Biochemist: The target is 5'-deoxynucleotidase: MTEPAPVFASGVDNERLNAQLRFLLEADKLKRILRQSLLVDGSRRENSAEHSWHLALSARTFAEYAPEGTDIDRVVEMLVLHDIVEIDAGDTFLFDTVNSRTQAERERAAADRIFPLLPEDQAERARELWEEFEARATAEARFARAVDRLSPMLANWHNEGGTWVRFGITRAQVMEKVKLIQEGSEALGAYATALVDDADRRGYFRT

The starting nanobody, numbered sequentially along its chain, is: DVQLVESGGGLVQPGGSLRLSCAASESLFRGYPMAWYRQGPGEQRELVAVILTSGRTDYADSVKGRFTISRDNAKNMVYLLMSNLRPEDTAVYYCNRNPDDPWGQGTQVTVSS

Backbone model:
Amino acid sequence: MTEPAPVFASGVDNERLNAQLRFLLEADKLKRILRQSLLVDGSRRENSAEHSWHLALSARTFAEYAPEGTDIDRVVEMLVLHDIVEIDAGDTFLFDTVNSRTQAERERAAADRIFPLLPEDQAERARELWEEFEARATAEARFARAVDRLSPMLANWHNEGGTWVRFGITRAQVMEKVKLIQEGSEALGAYATALVDDADRRGYFRT
Amino acid sequence: DVQLVESGGGLVQPGGSLRLSCAASESLFRGYPMAWYRQGPGEQRELVAVILTSGRTDYADSVKGRFTISRDNAKNMVYLLMSNLRPEDTAVYYCNRNPDDPWGQGTQVTVSS
């Protein structure tokens, strides 16, 4: 019986590095998880890895709109990790009430599998950051959530209503998610509210 | 299986202090942020303080400088030391690791002269 060689590390026996490589190769799978949102130019569906990259960039770009004292480096790290559970759980459309009932359970099972691929110290930190994001209890987590929620709204506005039109979403449903933006950033919340008002005037919401 | 049990509430005069406790099973506590929330009469539940497994904390602006959250990972306990209490701090206080998880019964804090 042949054991699989470490990934491209044949002859290298570093248990910590091998665990890190296994984690990163597992994380590669996030690139094939497709979101319902289109790219801003409408050319294709966004994947969850490029979504996470774009959010990390957004967090640095919008840093001045975070509450004073917010650790933006922590926000960036959190956003890079926040959707890694989708490797197993898939991307659940924000307004899918049927699948969202089991989403938390599926995501926790994914977290229990994926984060322990890392060495214990890194696994504990990654899990802490993910749980912090999910709980929305720190300024960092609320700002991360705000950035995460704003992104698909921009995609929809630039795609003639995008998923709002495609799935028949009401203004009231969208405003419930704008509350999450408001909780993380006053300025981004105000922008999101104005964007929803404009989208409503354009007829993008189901009545 | 139990769960989260809040205790330490009571009646106190303005300016007084109380220390709330939250006991959790290891499965609910280990590896999770733990937070205190409160719900005043006719109000929505609001976040008060959070502490991560690393010891990192954050507080609502309304309680900064007056409240201190702490945790004892060996005992699966989280605490909220409340100082300089005001009538607007009157509420039922809850602990939880995630607002989407089930809530305990809470512990009543009443600040009244």
């Amino acid at each position: 019986m042949t054991e699989p060689a470490p990934v491209f590390a044949s002859g290298v026996d570093n248990e910590r590095l091998n665990a890190q490589l296994r984690f990163l190769l597992e994380a590669d799978k996030l690139k094939r998880i497709l979101r319902q949102s289109l790219l801003v130019d409408g050319s294709r569906r966004e994947n969850s890895a490029e979504h996470s990259w774009h959010l990390a960039l957004s967090a640095r770009t919008f840093a001045e709109y975070a509450p004073e004292g917010t650790d933006i480096d922590r926000v960036v790290e959190m956003l890079v990790l926040h959707d890694i559970v989708e490797i197993d759980a898939g991307d659940t459309f924000l307004f899918d009430t049927v699948n969202s009932r089991t989403q938390a359970e599926r995501e926790r099972a994914a977290a229990d599998r994926i984060f322990p691929l890392l060495p214990e110290d890194q696994a504990e930190r990654a899990r802490e950051l993910w749980e912090e994001f999910e709980a929305r209890a720190t300024a960092e987590a609320r700002f991360a959530r705000a950035v995460d929620r704003l992104s698909p709204m921009l995609a929809n506005w630039h795609n003639e209503g995008g998923t709002w039109v495609r799935f028949g979403i009401t203004r009231a449903q969208v405003m419930e998610k704008v509350k999450l933006i408001q909780e993380g950033s006053e300025a981004l919340g105000a922008y999101a509210t104005a964007l929803v008002d404009d989208a409503d005037r354009r007829g993008y919401f189901r009545t | 299986d139990v769960q989260l049990v809040e205790s330490g509430g009571g009646l106190v005069q303005p300016g007084g202090s109380l220390r709330l406790s939250c006991a959790a099973s290891e499965s609910l506590f280990r590896g999770y942020p733990m937070a205190w929330y409160r719900q005043g009469p006719g109000e929505q539940r609001e976040l008060v303080a959070v502490i991560l497994t690393s010891g990192r904390t954050d507080y609502a602006d309304s309680v900064k400088g007056r409240f201190t959250i702490s945790r004892d990972n060996a005992k699966n306990m989280v605490y909220l030391l409340m100082s300089n209490l005001r009538p607007e701090d009157t509420a039922v206080y809850y602990c939880n690791r995630n607002p989407d998880d089930p809530w305990g019964q809470g512990t009543q804090v009443t600040v009244s002269s």

Structural biologist: All structures here, and all verdicts on binding, are computed rather than measured.

Biochemist: The first candidate changes the binder's Thr53 to Ser, in CDR2. Is predicted affinity enhanced?

Structural biologist: Yes, enhanced, so Ser53 carries forward. Threonine hydrogen-bonds to the target's Glu128 through both backbone and side chain, while serine keeps only the side-chain bond. The contacts don't explain the gain.

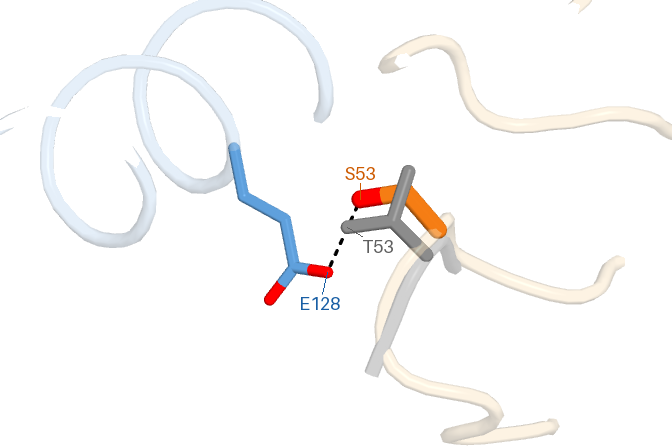
Thr53 to Ser beside Glu128, with the old side chain gray, the new one orange and target residues blue. Throughout, dashed lines are the polar contacts of just the one model drawn; the discussion ignores those that don't recur across predictions.

Biochemist: Do Pro33 to Ala in CDR1, plus Leu52 to Phe and Asp58 to Lys in CDR2, strengthen or weaken binding?

Structural biologist: They are predicted to strengthen it greatly, and all three carry forward. Asp58 sits near the target's like-charged Glu140, whereas lysine forms salt bridges with Glu140 and Glu132, despite nearby Arg74. Ala33 still rests against the target's Glu131, and Phe52 against Glu128 and Glu132. The pose shifts, letting the binder's Glu26 and Arg30 form backbone hydrogen bonds to the target's Arg108. The charge reversal plausibly helps, but this candidate cannot apportion credit.

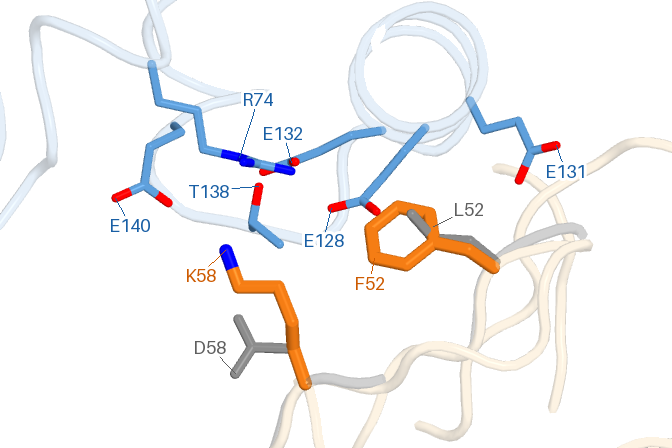
Asp58 to Lys and Leu52 to Phe near Glu128, Glu132 and Glu140, with the old binder laid onto the new pose.

Biochemist: What happens to binding with Ala33 to Leu?

Structural biologist: It likely stays put, so Ala33 remains. Leucine adds a backbone hydrogen bond to the target's Glu131 and reaches Glu132 and Ala135. There seems to be room, but no reward for filling it.

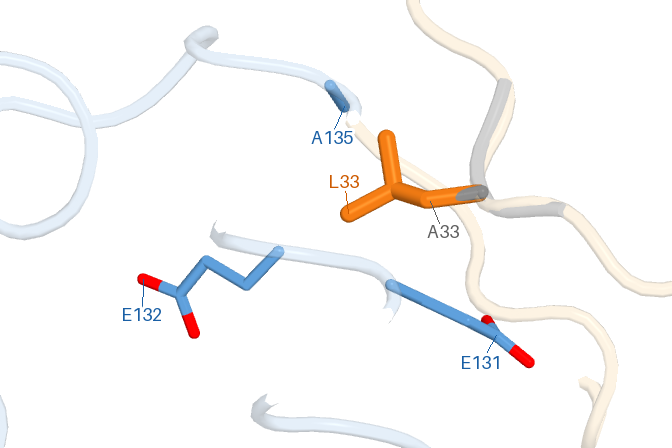
Ala33 to Leu near Glu131, Glu132 and Ala135.

Biochemist: Is Phe52 to Ile, with Pro99 to Arg and Asp101 to Ala in CDR3, expected to enhance or reduce affinity?

Structural biologist: It is expected to reduce it sharply. Isoleucine loses the target's Glu132, and Arg99 only grazes Arg136, against which proline packs. Position 101 has no lasting contact either way. Lost packing may matter, though no single mutation can be blamed.

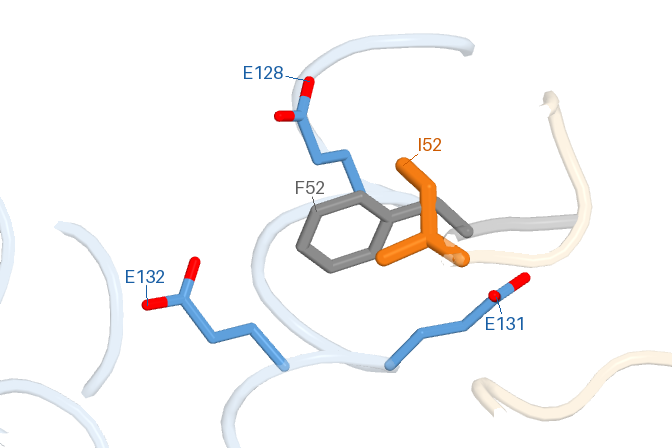
Phe52 to Ile near Glu128, Glu131 and Glu132.

Biochemist: Does Ser27 to Ile, in CDR1, improve predicted affinity over the best design so far?

Structural biologist: No, it is comparable, and Ser27 stays. Serine brushes the target's Arg108, and isoleucine brushes Glu105. The binder's Glu26 and Arg30 lose their hydrogen bonds to Arg108, and Arg30 its salt bridge with Asp112, so these links appear dispensable.

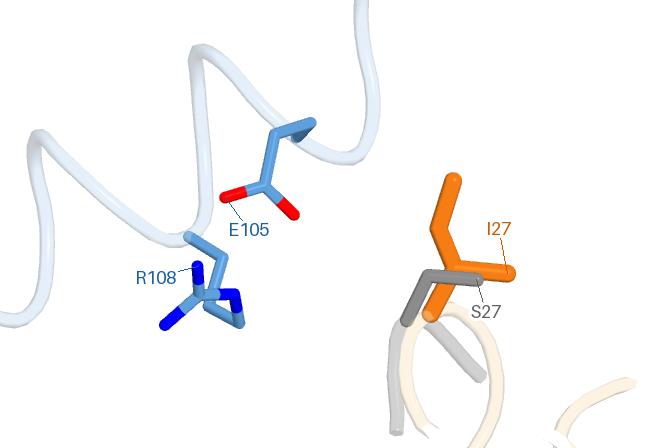
Ser27 to Ile near Glu105 and Arg108.

Biochemist: Do Phe52 to Ile, Thr57 to Ala and Pro99 to Arg together strengthen or weaken binding?

Structural biologist: They are predicted to weaken it. Isoleucine again loses the target's Glu132, though it touches Glu131. Position 57, in CDR2, makes no consistent contact. Arg99 gains a salt bridge with the target's Glu183 but lies near Arg136 and Arg142, whose repulsion may offset it.

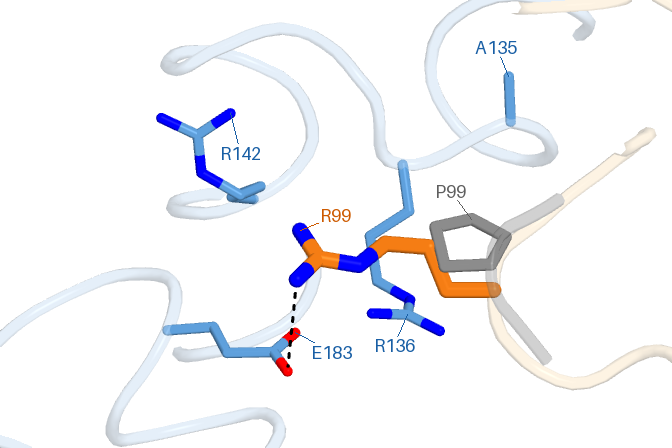
Pro99 to Arg near Arg136, Arg142 and Glu183.

Biochemist: What happens with Glu26 to Arg and Arg30 to Tyr in CDR1, plus Ser53 to Leu?

Structural biologist: Binding likely goes far down. Arg26 loses hold of the target's Arg108. Tyr30 still leans on Arg108, but without the hydrogen bond or the Asp112 salt bridge. Ser53, in this pose, bonds to the target's Glu131 through backbone and hydroxyl, and leucine keeps only the backbone bond. That lost hydroxyl is a suspect, but it isn't isolated.

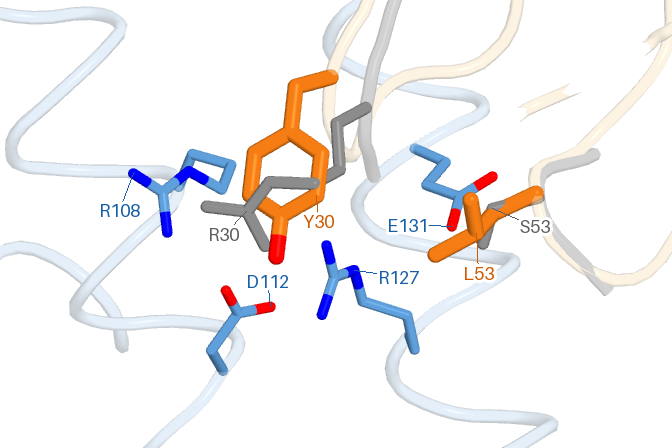
Arg30 to Tyr and Ser53 to Leu near Arg108, Asp112 and Glu131.

Biochemist: Is returning Phe52 to Leu, alone, expected to enhance or reduce affinity?

Structural biologist: It is expected to reduce it. Leucine touches the target's Glu128 but not Glu132, like isoleucine. The broad ring probably covers the carbon stems of both glutamates better, which suggests Phe52 contributes to the earlier gain.

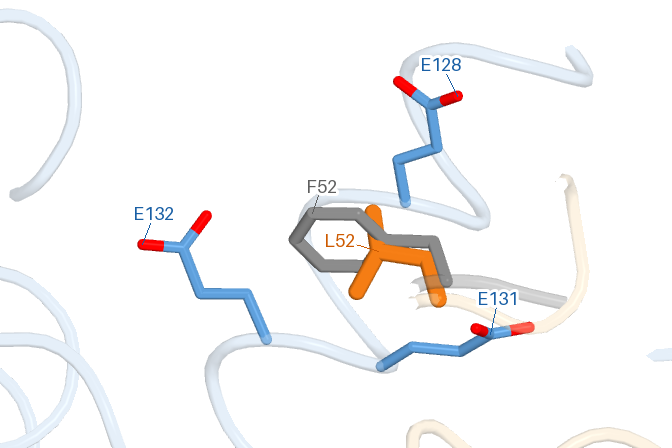
Phe52 to Leu near Glu128, Glu131 and Glu132.

Biochemist: Does Gly31 to Glu, in CDR1, enhance predicted affinity?

Structural biologist: No, it is greatly diminished. Glycine's backbone hydrogen-bonds to the target's Arg127. Glutamate loses that bond and lies against Arg108, close to the acidic Glu105 and Asp112. Repulsion and added bulk may both hurt.

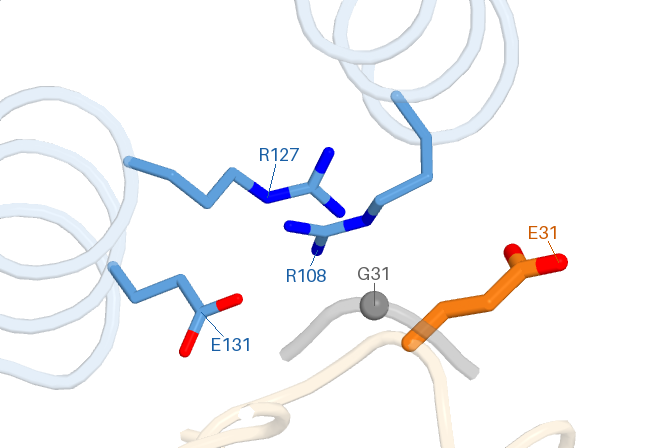
Gly31 to Glu near Arg108, Arg127 and Glu131.

Biochemist: Does Glu26 to Lys, with Asn98 to Tyr and Asp100 to Ala in CDR3, strengthen or weaken binding?

Structural biologist: It is predicted to weaken it severely. No reliable pose emerges, so the new contacts are unknown. In the best design so far, Glu26 bonds to the target's Arg108, Asn98 to the backbone of Glu134, and Asp100 pairs with Arg136. Disturbing all three may be too much.

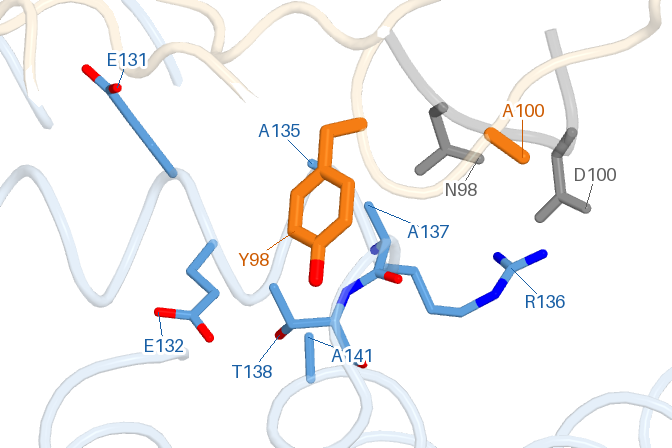
Asn98 to Tyr and Asp100 to Ala near Ala135 and Arg136, with the variant laid onto the earlier design's pose.

Biochemist: What happens with Arg97 to Leu, in CDR3?

Structural biologist: Binding likely drops steeply. Arginine only skims the target's Ala104 and Ala135, and leucine just Ala135, so direct contacts explain little. Perhaps arginine supports the loop's shape, or its charge suits this largely acidic surface.

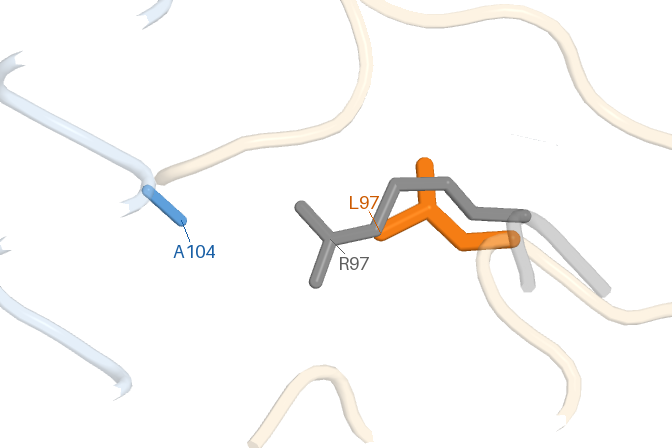
Arg97 to Leu near Ala104.

Biochemist: Is Asp100 to Trp expected to enhance or reduce affinity?

Structural biologist: It is expected to reduce it. Tryptophan settles against the target's Lys179, Leu180 and Glu183, hydrogen-bonding to the last. But the Arg136 salt bridge goes, as does the bond from the binder's Asn98 to Glu134. The new packing apparently doesn't repay those losses.

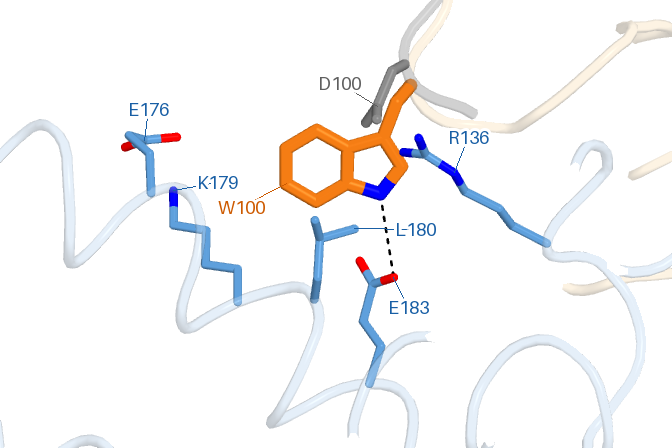
Asp100 to Trp near Arg136, Lys179, Leu180 and Glu183.

Biochemist: Does Ser53 to Arg enhance predicted affinity?

Structural biologist: No, it is much diminished. Arginine replaces the hydroxyl's bond to the target's Glu131 with a salt bridge, but also presses against the like-charged Arg127. Taken with threonine and leucine, this suggests the site prefers something small and polar.

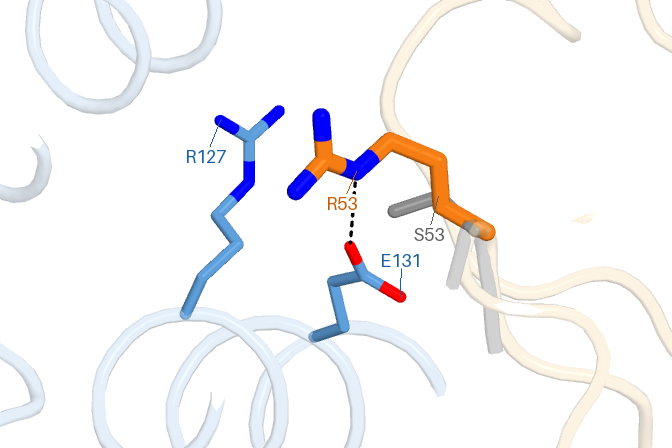
Ser53 to Arg near Arg127 and Glu131.

Biochemist: Do Tyr32 to Met in CDR1, Phe52 to His and Asp100 to Thr strengthen or weaken binding?

Structural biologist: They are predicted to weaken it drastically, leaving no trustworthy pose. Tyr32 hydrogen-bonds to the backbone of the target's Ala104 and nestles against Arg108 and Trp130. Methionine lacks its ring and hydroxyl, histidine is smaller and more polar than phenylalanine, and threonine has no charge for Arg136. Any of these could contribute.

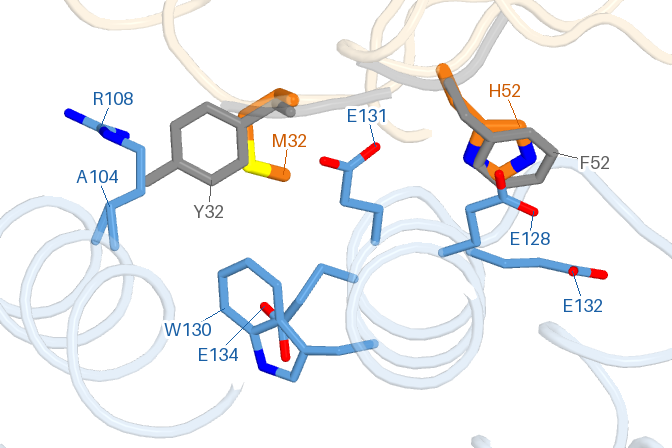
Tyr32 to Met and Phe52 to His near Ala104, Arg108, Glu128, Trp130 and Glu132.

Biochemist: What happens with Ala33 to Gly, Pro99 to Phe and Asp100 to Glu?

Structural biologist: Binding likely falls a long way, again without a dependable pose. Glycine removes the methyl group facing the target's Glu131, while phenylalanine replaces the rigid proline beside Arg136. Glutamate preserves the charge but lengthens its reach. Looser loops are a possible, unproven cause.

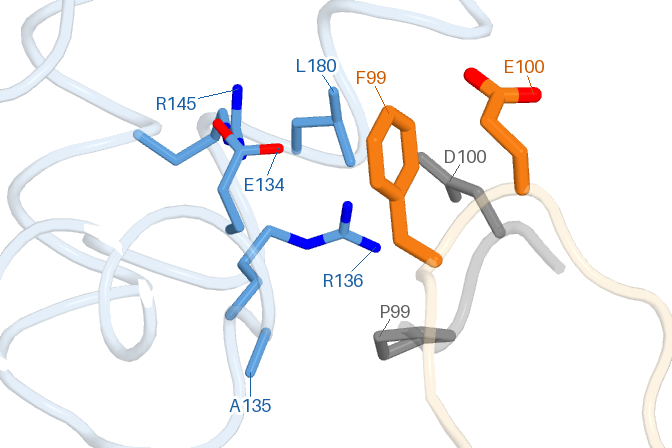
Pro99 to Phe and Asp100 to Glu near Ala135, Arg136 and Arg145, with the variant laid onto the earlier design's pose.

Biochemist: Which design is best overall?

Structural biologist: The second candidate, with Ala33, Phe52, Ser53 and Lys58, is predicted to bind far better than the start: DVQLVESGGGLVQPGGSLRLSCAASESLFRGYAMAWYRQGPGEQRELVAVIFSSGRTKYADSVKGRFTISRDNAKNMVYLLMSNLRPEDTAVYYCNRNPDDPWGQGTQVTVSS

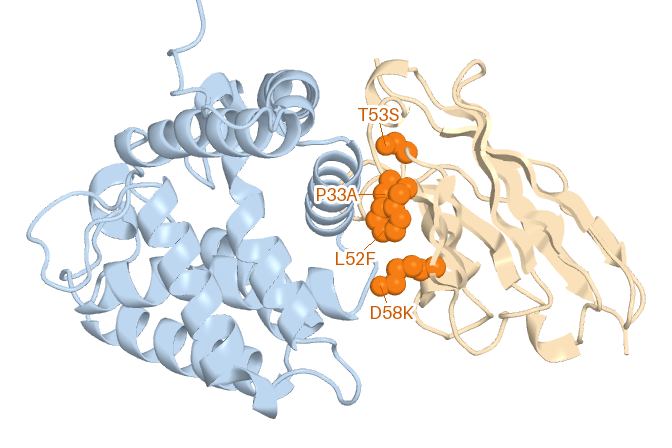
The final complex, with the target pale blue, the binder pale orange and side chains that differ from the start as orange spheres.

Biochemist: What does this target want from a binder?

Structural biologist: Along the target's acidic helix, the predictions favor the binder's Phe52 across Glu128 and Glu132, and a small hydroxyl at 53 for Glu131. They favor Gly31 beside the target's Arg127, Asp100 paired with Arg136, and Arg97 despite its sparse contacts. Combined mutations give less certain support to a positive residue at 58 facing Glu132 and Glu140, and to keeping Tyr32, Asn98 and Pro99. Positions 27 and 33 tolerate larger hydrophobic side chains without benefit.

The predictions disfavor aliphatic replacements at 52, bulk at 53, glutamate at 31, and trading the Arg136 salt bridge for packing. Be wary, too, of any new charge that lands beside a like charge.